The binder covered a patch of helices and loops on the iron complex transport system ATP-binding protein from Gammaproteobacteria, a surface where aromatic and aliphatic side chains lay among acidic and basic ones. All structures and outcomes here were computed rather than measured, so every verdict on binding is a prediction from a modeled interface.

Target sequence: MKLQLEQLQLQRGQRTLCKPFDLSLEDGQCWGILGSNGSGKTTLLHTVAGLHHDYRGRIVLDDTAIEQIPRKQFARQAGLLLQTNEEAFPGTALETVLTGRHPHLKAWQWESEEDLALARETLQQVDLAGFEQRNLLTLSGGERRRLYIATLLAQQPQLYLLDEPANHLDLRHQHQILGLLQQLCTTRNKSVVMVLHDPNLAARYCDHVLLLHEDGNVESGPSEALMTPEKLSVLYGYPILHVASDAQPLFIAG

The starting 63-residue minibinder, which served as the first parent sequence: NKEKIEMLRKLARKVYGIYMWELLDPRINGAKSVDDLSDEDKIIYFTFQMAKQIILDLIEALQ

Structure prediction before any mutation:
């Protein structure tokens, strides 16, 4: 599966969110979108997910423009984790994860035993084993976040689009979830694009980055080439220092 | 009534799936309240809310 952005341009009124740019995403790549708050990272992610239609240029999935793909068919190929989820049906954690199977069900078709088994497996993957019968409303914010990640995993798309997936998670679960997403790329040949707040998480878990500047300029490419203190300082409008470490780049505000 | 309630819960999941994957929640793009939605988006939102409430009312009536 191949995602291509061709001269993609985003506007909000008179403000340019991103100037025209090209990007090609291949199977097995894990991308981080970085930029200051308000730069348009969420709008860009939603546009790629087919939810925001006010753009110029083309977004192509496997040689088909995404506006030509029926929404349910697109949902079998690409899945989106929202920054927040305002709409939930009252139910259990297992039932919530099962809703991720909807793109694979015909109108007259109910969830199968295989769908149930998959839903239980995805709960285990996000450290929610034993929560199957828990009411959604009894979960902590971090537990709900992991539950919605499990719902996305149960959807089994080829392309995972995540809006701040580490948000509201403690340190252990941040690295567990980001490690799981990285493994989707490295061992399952899936593709991941995620909006990240912390450049250190992008440096650790993403092999590619997209830097979305406040003026709408876009820089994209291998993480190793773009994750420099100079580029990050410009991106955030504040001095960012590289600190020597044994194994991983470490960036701190100066 | 257990079997009827279980069927209604399956229906609720299907209604939710249609809304989330096929109609798309119109608040995804940052509307702060329902009043800020376009007329078309209000129809999508209120249709889902009505379908959801009908199913919940049927479940309550069977309990």
């Amino acid at each position: 599966m191949k995602l291509q952005l061709e001269q993609l341009q985003l506007q909000r009124g008179q403000r340019t969110l991103c100037k025209p740019f090209d990007l090609s995403l291949e199977d097995g790549q894990c991308w981080g979108i970085l930029g200051s708050n308000g730069s348009g990272k969420t709008t860009l992610l939603h546009t790629v997910a087919g939810l925001h239609h006010d753009y110029r240029g083309r977004i192509v999935l496997d040689d088909t423009a995404i506006e030509q793909i029926p929404r349910k068919q697109f949902a079998r190929q690409a899945g989106l984790l929202l920054q927040t989820n305002e709409e939930a049906f009252p139910g259990t954690a297992l039932e919530t994860v099962l809703t991720g199977r909807h793109p694979h069900l015909k109108a007259w078709q109910w969830e199968s035993e295989e769908d149930l088994a998959l839903a239980r497996e995805t709960l285990q993957q996000v450290d929610l084993a034993g929560f199957e019968q828990r009411n959604l409303l009894t979960l902590s914010g971090g537990e709900r976040r992991r539950l919605y990640i499990a719902t996305l995993l149960a959807q089994q798309p080829q392309l995972y689009l995540l809006d701040e997936p580490a948000n509201h998670l403690d340190l252990r679960h941040q690295h567990q979830i980001l490690g799981l997403l990285q493994q989707l790329c490295t061992t399952r040949n899936k593709s991941v694009v995620m909006v990240l707040h912390d450049p250190n998480l992008a440096a650790r878990y993403c092999d590619h980055v997209l830097l979305l500047h406040e003026d709408g300029n876009v820089e994209s490419g291998p993480s190793e080439a773009l994750m420099t203190p100079e580029k990050l300082s410009v991106l955030y409008g504040y001095p960012i220092l590289h600190v020597a470490s044994d194994a991983q780049p470490l960036f701190i505000a100066g | 009534n257990k079997e009827k309630i279980e069927m209604l819960r399956k229906l609720a999941r299907k209604v939710y799936g249609i809304y989330m994957w096929e109609l798309l929640d119109p608040r995804i793009n940052g509307a702060k309240s329902v009043d800020d939605l376009s007329d078309e988006d209000k129809i999508i939102y209120f249709t889902f809310q009505m379908a959801k409430q009908i199913i919940l009312d049927l479940i309550e009536a069977l309990q």

Trial 1, K14N in the binder's first helix, was predicted to weaken binding. The lysine had hydrogen-bonded to the backbone of target K106 and Q109 and rested against W110. Asparagine only grazed target H102 and W108, probably because it was too short to reach that loop's backbone.

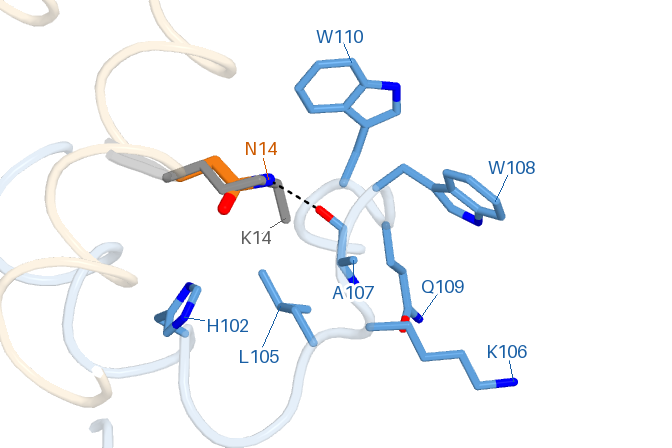
K14N is shown with target H102, K106, Q109 and W110, with the old side chain gray, the new one orange and target residues blue. Here and below, any dashes link polar atoms that lie close in one sampled model; the text goes by what most predictions agree on, which may be fewer bonds.

Trial 2, Q49K in the second helix, was predicted to be tolerated. A hydrogen bond to target E87 became a salt bridge with the same residue. The added charge brought no evident advantage, and the parent sequence kept Q49.

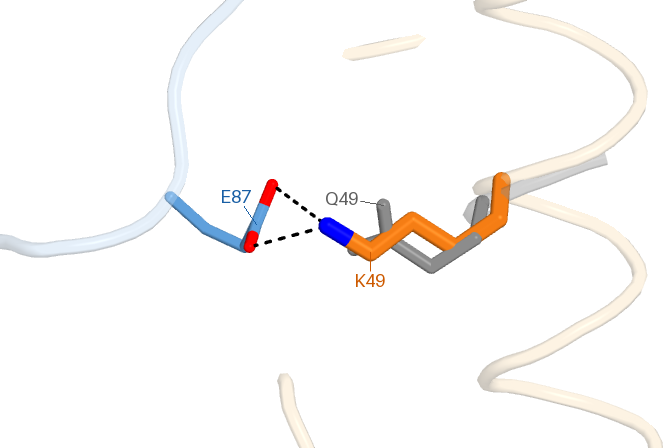
Q49K is shown with target E87.

In trial 3, E22R near the end of the first helix was predicted to be severely damaging. The glutamate had formed a salt bridge with target K72 and a hydrogen bond to H102, whereas arginine made only a backbone hydrogen bond to target R71. Binder W21 also lost target T99 and G100, and binder Q49 lost its bond to E87. A positive charge near target R71 and K72 may have unsettled the whole region.

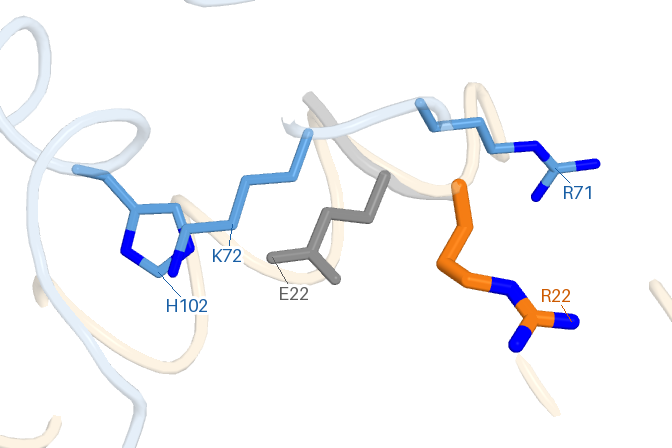
E22R is shown with target R71, K72 and H102.

Trial 4 made the swap R13H in the first helix, and weaker binding was predicted. Arginine had lain along target E95, L98 and T99 while forming salt bridges with E95 and E111. Histidine, shorter and mostly neutral, still touched E95 and T99 but formed neither bridge.

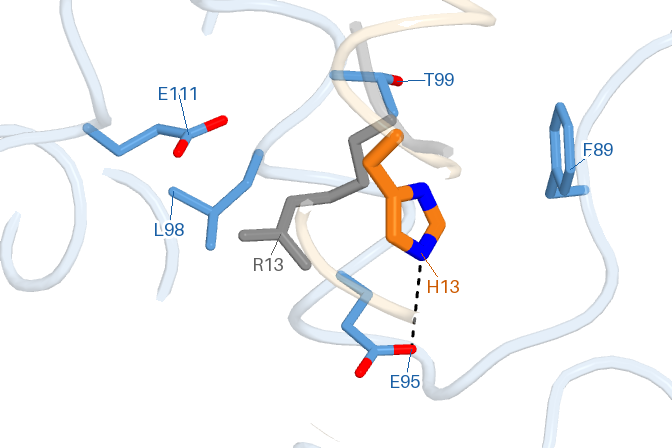
R13H is shown with target E95, L98, T99 and E111.

L23D, at the end of the first helix, was predicted to be damaging in trial 5. The backbone hydrogen bond from binder L23 to target R71 gave way to a glancing contact. Binder W21 gained a backbone bond with target K72 but lost G100, and binder Q49 lost its bond to target E87. Since leucine had bonded through its backbone, a local shift of the chain was a plausible cause.

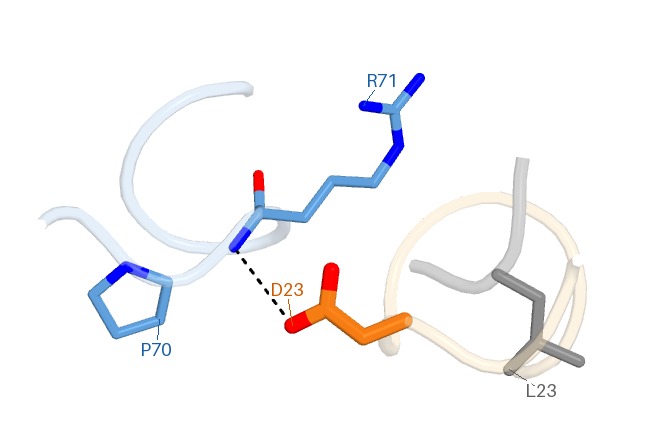
L23D is shown with target P70 and R71.

Trial 6, M7F in the first helix, was predicted to be neutral. Phenylalanine leaned on target W110 as methionine had, suggesting that either hydrophobic group could serve there. The parent sequence retained M7.

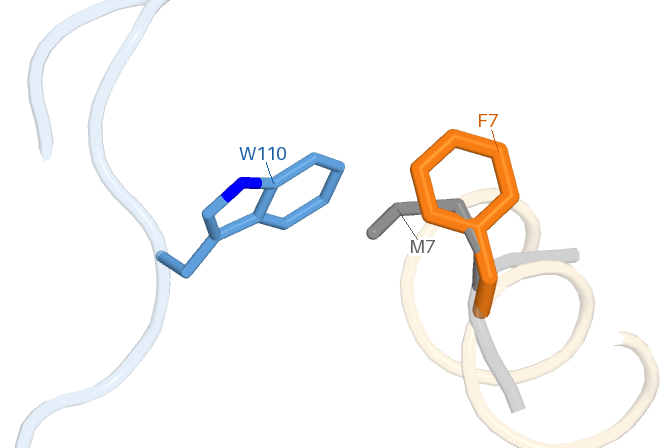
M7F is shown with target W110.

Trial 7, W21Y in the first helix, was predicted to strengthen binding. Tyrosine kept the tryptophan's contacts with target A75, T99, G100, H102 and P103 and also reached Q155. Binder I18 and E22 newly settled against target H102. The smaller ring with its polar tip may have fitted this partly polar site more comfortably. W21Y entered the parent sequence.

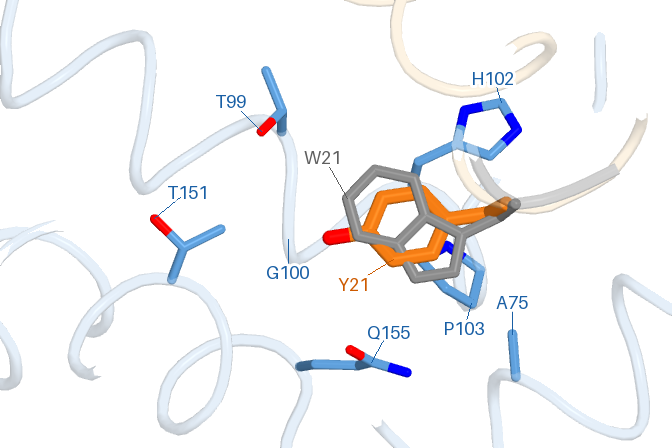
W21Y is shown with target A75, T99, G100, H102, P103 and Q155.

For trial 8, R13F, the prediction was weaker binding. Phenylalanine lay against target F89, G91, E95 and T99 but could not form salt bridges with E95 and E111. Binder K14 and Y16 also lost hydrogen bonds to the target backbone at K106 and E87, respectively. Together with R13H, this suggested that a ring could not replace arginine's charge and reach.

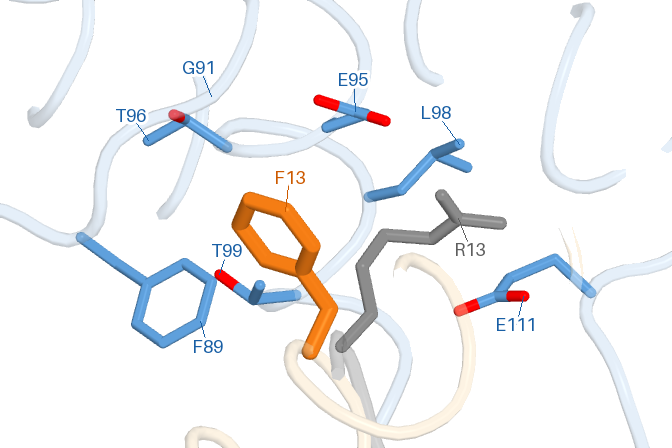
R13F is shown with target F89, G91, E95, T99 and E111.

In trial 9, I28T in the binder's loop was predicted to be tolerated. Threonine, also branched near the backbone, maintained the contacts with target L51 and L82, although binder I18 lost target H102. The swap was not carried forward.

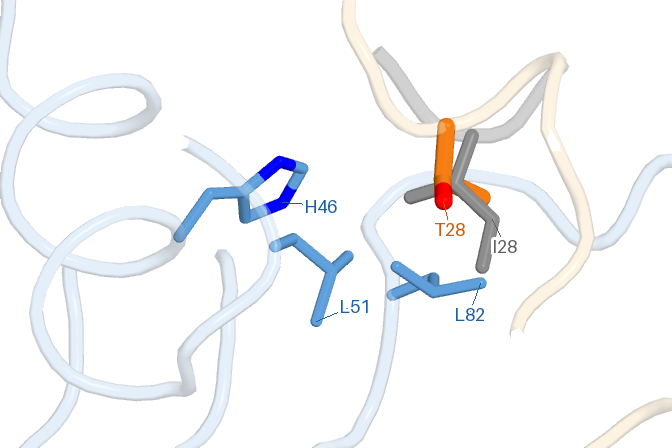
I28T is shown with target H46, L51 and L82.

R27E, in the same loop, was predicted to weaken binding sharply in trial 10. Arginine had rested on target E86 and formed a salt bridge with E87, while glutamate found no lasting partner. Binder Y21 lost target T99, and binder L24 lost target R71. Repulsion from the acidic target loop was the likely cause.

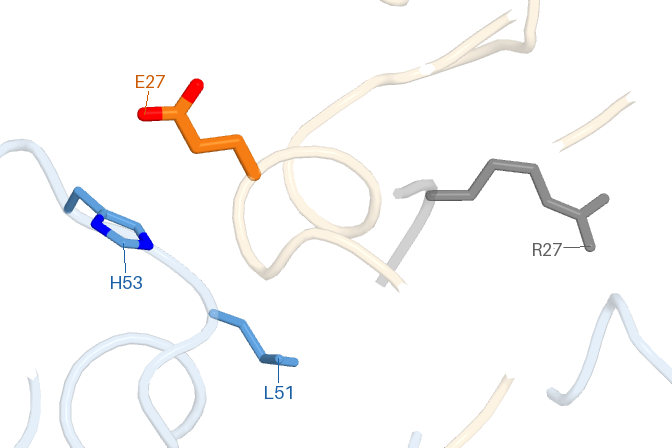
R27E is shown with target L51 and H53, with the old binder laid onto the new pose.

Trial 11, Y21E, was predicted to be highly damaging. The tyrosine's broad contact with target A75, T99, G100, H102, P103 and Q155 shrank to a hydrogen bond with H102. Binder K14 and Y16 also lost bonds to the target backbone at A107 and E87, respectively. Glutamate probably left the site underfilled and put a charge where a ring had been sheltered.

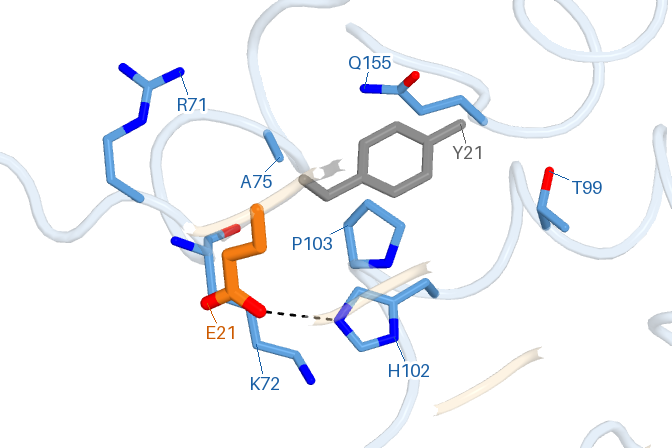
Y21E is shown with target A75, T99, H102, P103 and Q155.

Trial 12 placed F48W in the second helix and was predicted to weaken binding. Phenylalanine had lain against target E87, but tryptophan held no consistent contact, and binder Y16 stopped resting on E87 too. The larger ring may not have fitted the space beside that glutamate.

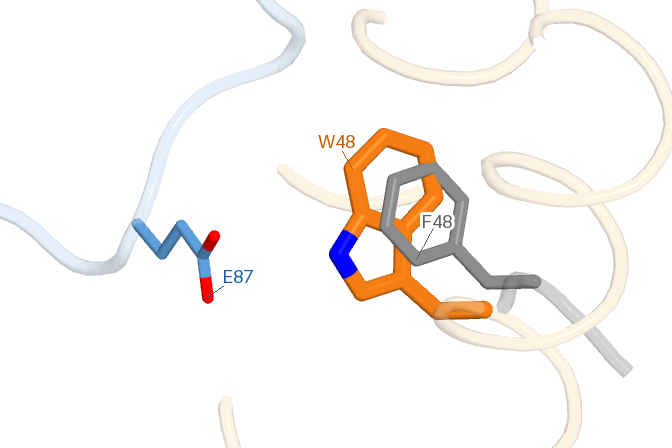
F48W is shown with target E87.

In trial 13, Q49M was predicted to be damaging. Methionine gave up the hydrogen bond to target E87 and made no stable contact in its place. Binder Y16 and Y19 lost packing against E87, and binder Y21 against target T99. Since lysine had been tolerated here, the position appeared to need a polar partner for the carboxylate, whether charged or neutral.

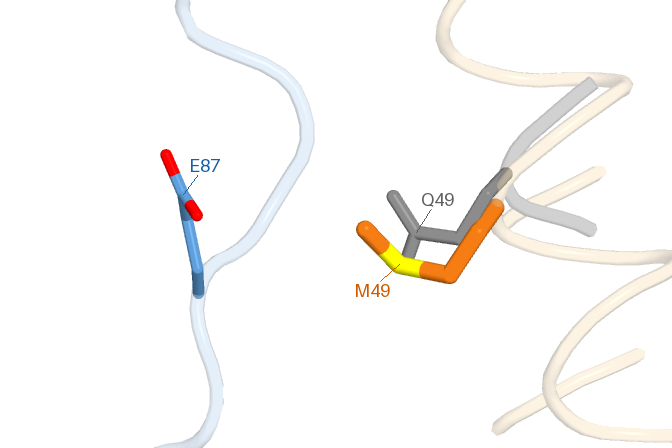
Q49M is shown with target E87.

L11K in the first helix, trial 14, was predicted to weaken binding. Both side chains only brushed target W110, so the direct contacts did not explain the result. Farther away, binder I18 lost target H102, and binder N29 lost a hydrogen bond to the backbone of target L51.

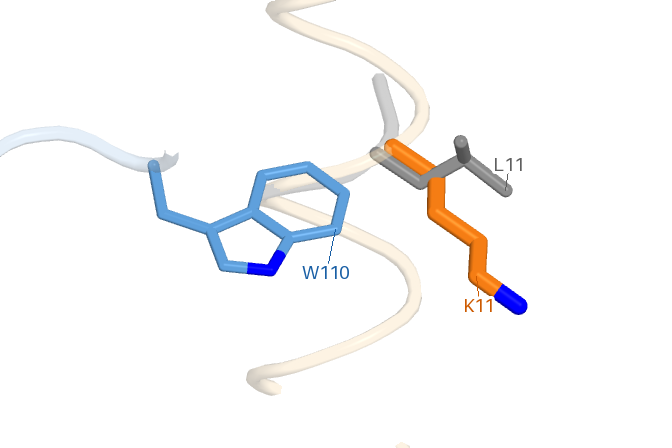
L11K is shown with target W110.

Trial 15, Y21Q, was predicted to be damaging, though less so than Y21E. Glutamine stayed against target H102 and P103 but gave up A75, T99, G100 and Q155. A neutral side chain seemed easier to accommodate than an acidic one, yet neither covered the site as the aromatic rings had.

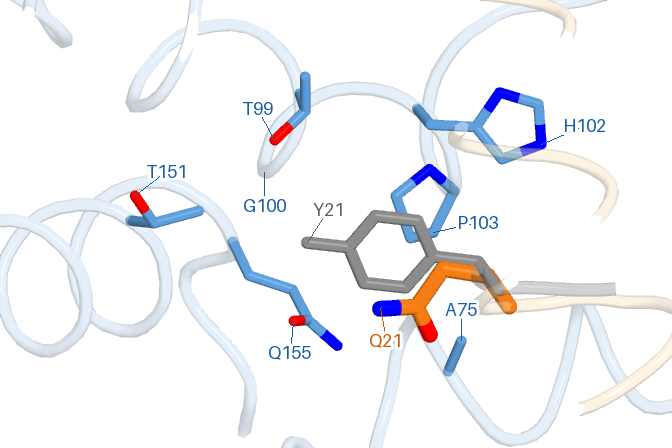
Y21Q is shown with target A75, T99, G100, H102, P103 and Q155.

With E22G in trial 16, binding was predicted to weaken. Removing the side chain erased the salt bridge with target K72 and the hydrogen bond to H102, leaving a faint contact with R71. Glycine may also have loosened the helix end. The larger penalty for E22R was consistent with charge reversal costing more than charge removal.

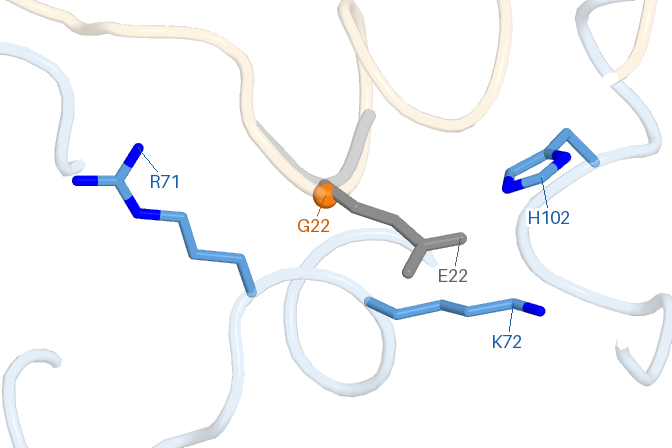
E22G is shown with target R71, K72 and H102.

Trial 17, F48Y, was predicted to be advantageous. Tyrosine preserved the ring contact with target E87 and added a hydrogen bond to it. Binder M20 also came against E87, while binder I18 lost target H102. Unlike tryptophan, tyrosine apparently offered a well-placed donor on a ring of the original size. F48Y joined the parent sequence.

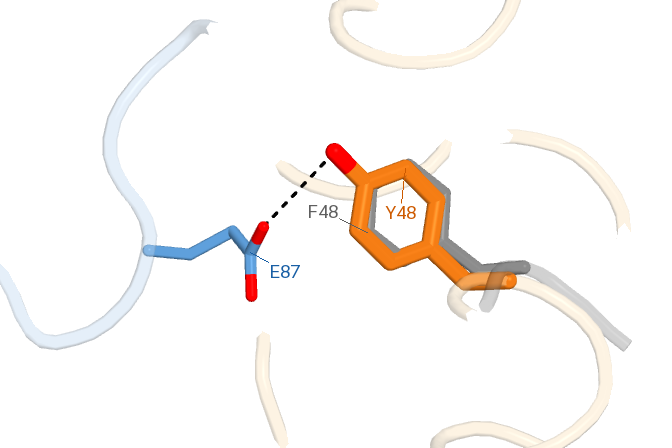
F48Y is shown with target E87.

The best design overall was W21Y+F48Y, which was predicted to bind far more strongly than the start and had a confidently modeled interface.

Its sequence: NKEKIEMLRKLARKVYGIYMYELLDPRINGAKSVDDLSDEDKIIYFTYQMAKQIILDLIEALQ

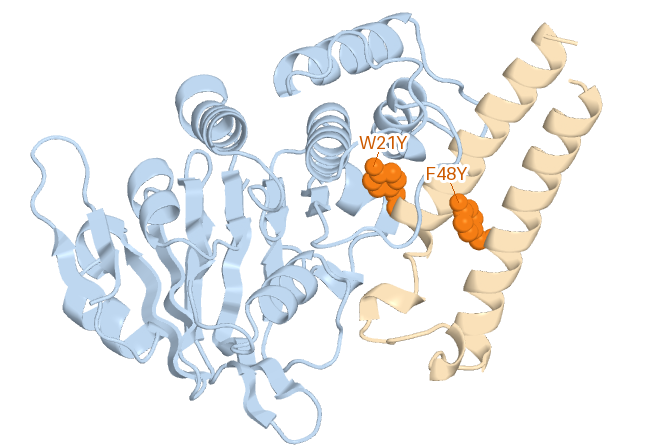
The whole final complex is shown with the target pale blue, the binder pale orange and the side chains of W21Y+F48Y as orange spheres.

The predictions favored a binder that surrounded target E87 with hydrogen-bond donors and positive charges: R27 and K52 for salt bridges, tyrosine at 48, glutamine or lysine at 49, and Y16 bonded to the target backbone. Along the first helix they favored long basic side chains, with R13 reaching target E95 and E111 and K14 reaching the target loop around K106. Binder position 21 did best with an aromatic ring against target A75, G100, H102 and P103, tyrosine more so than tryptophan, and position 22 with glutamate beside target K72 and H102.

Binder positions 7 and 28 were more forgiving, accepting phenylalanine and threonine, respectively. The predictions most strongly disfavored reversing the charge at 22 or 27 and placing an acid at 21. They also went against rings at 13, asparagine at 14, glutamine at 21, glycine at 22, tryptophan at 48, methionine at 49, and the charged replacements tried for the binder's leucines at 11 and 23.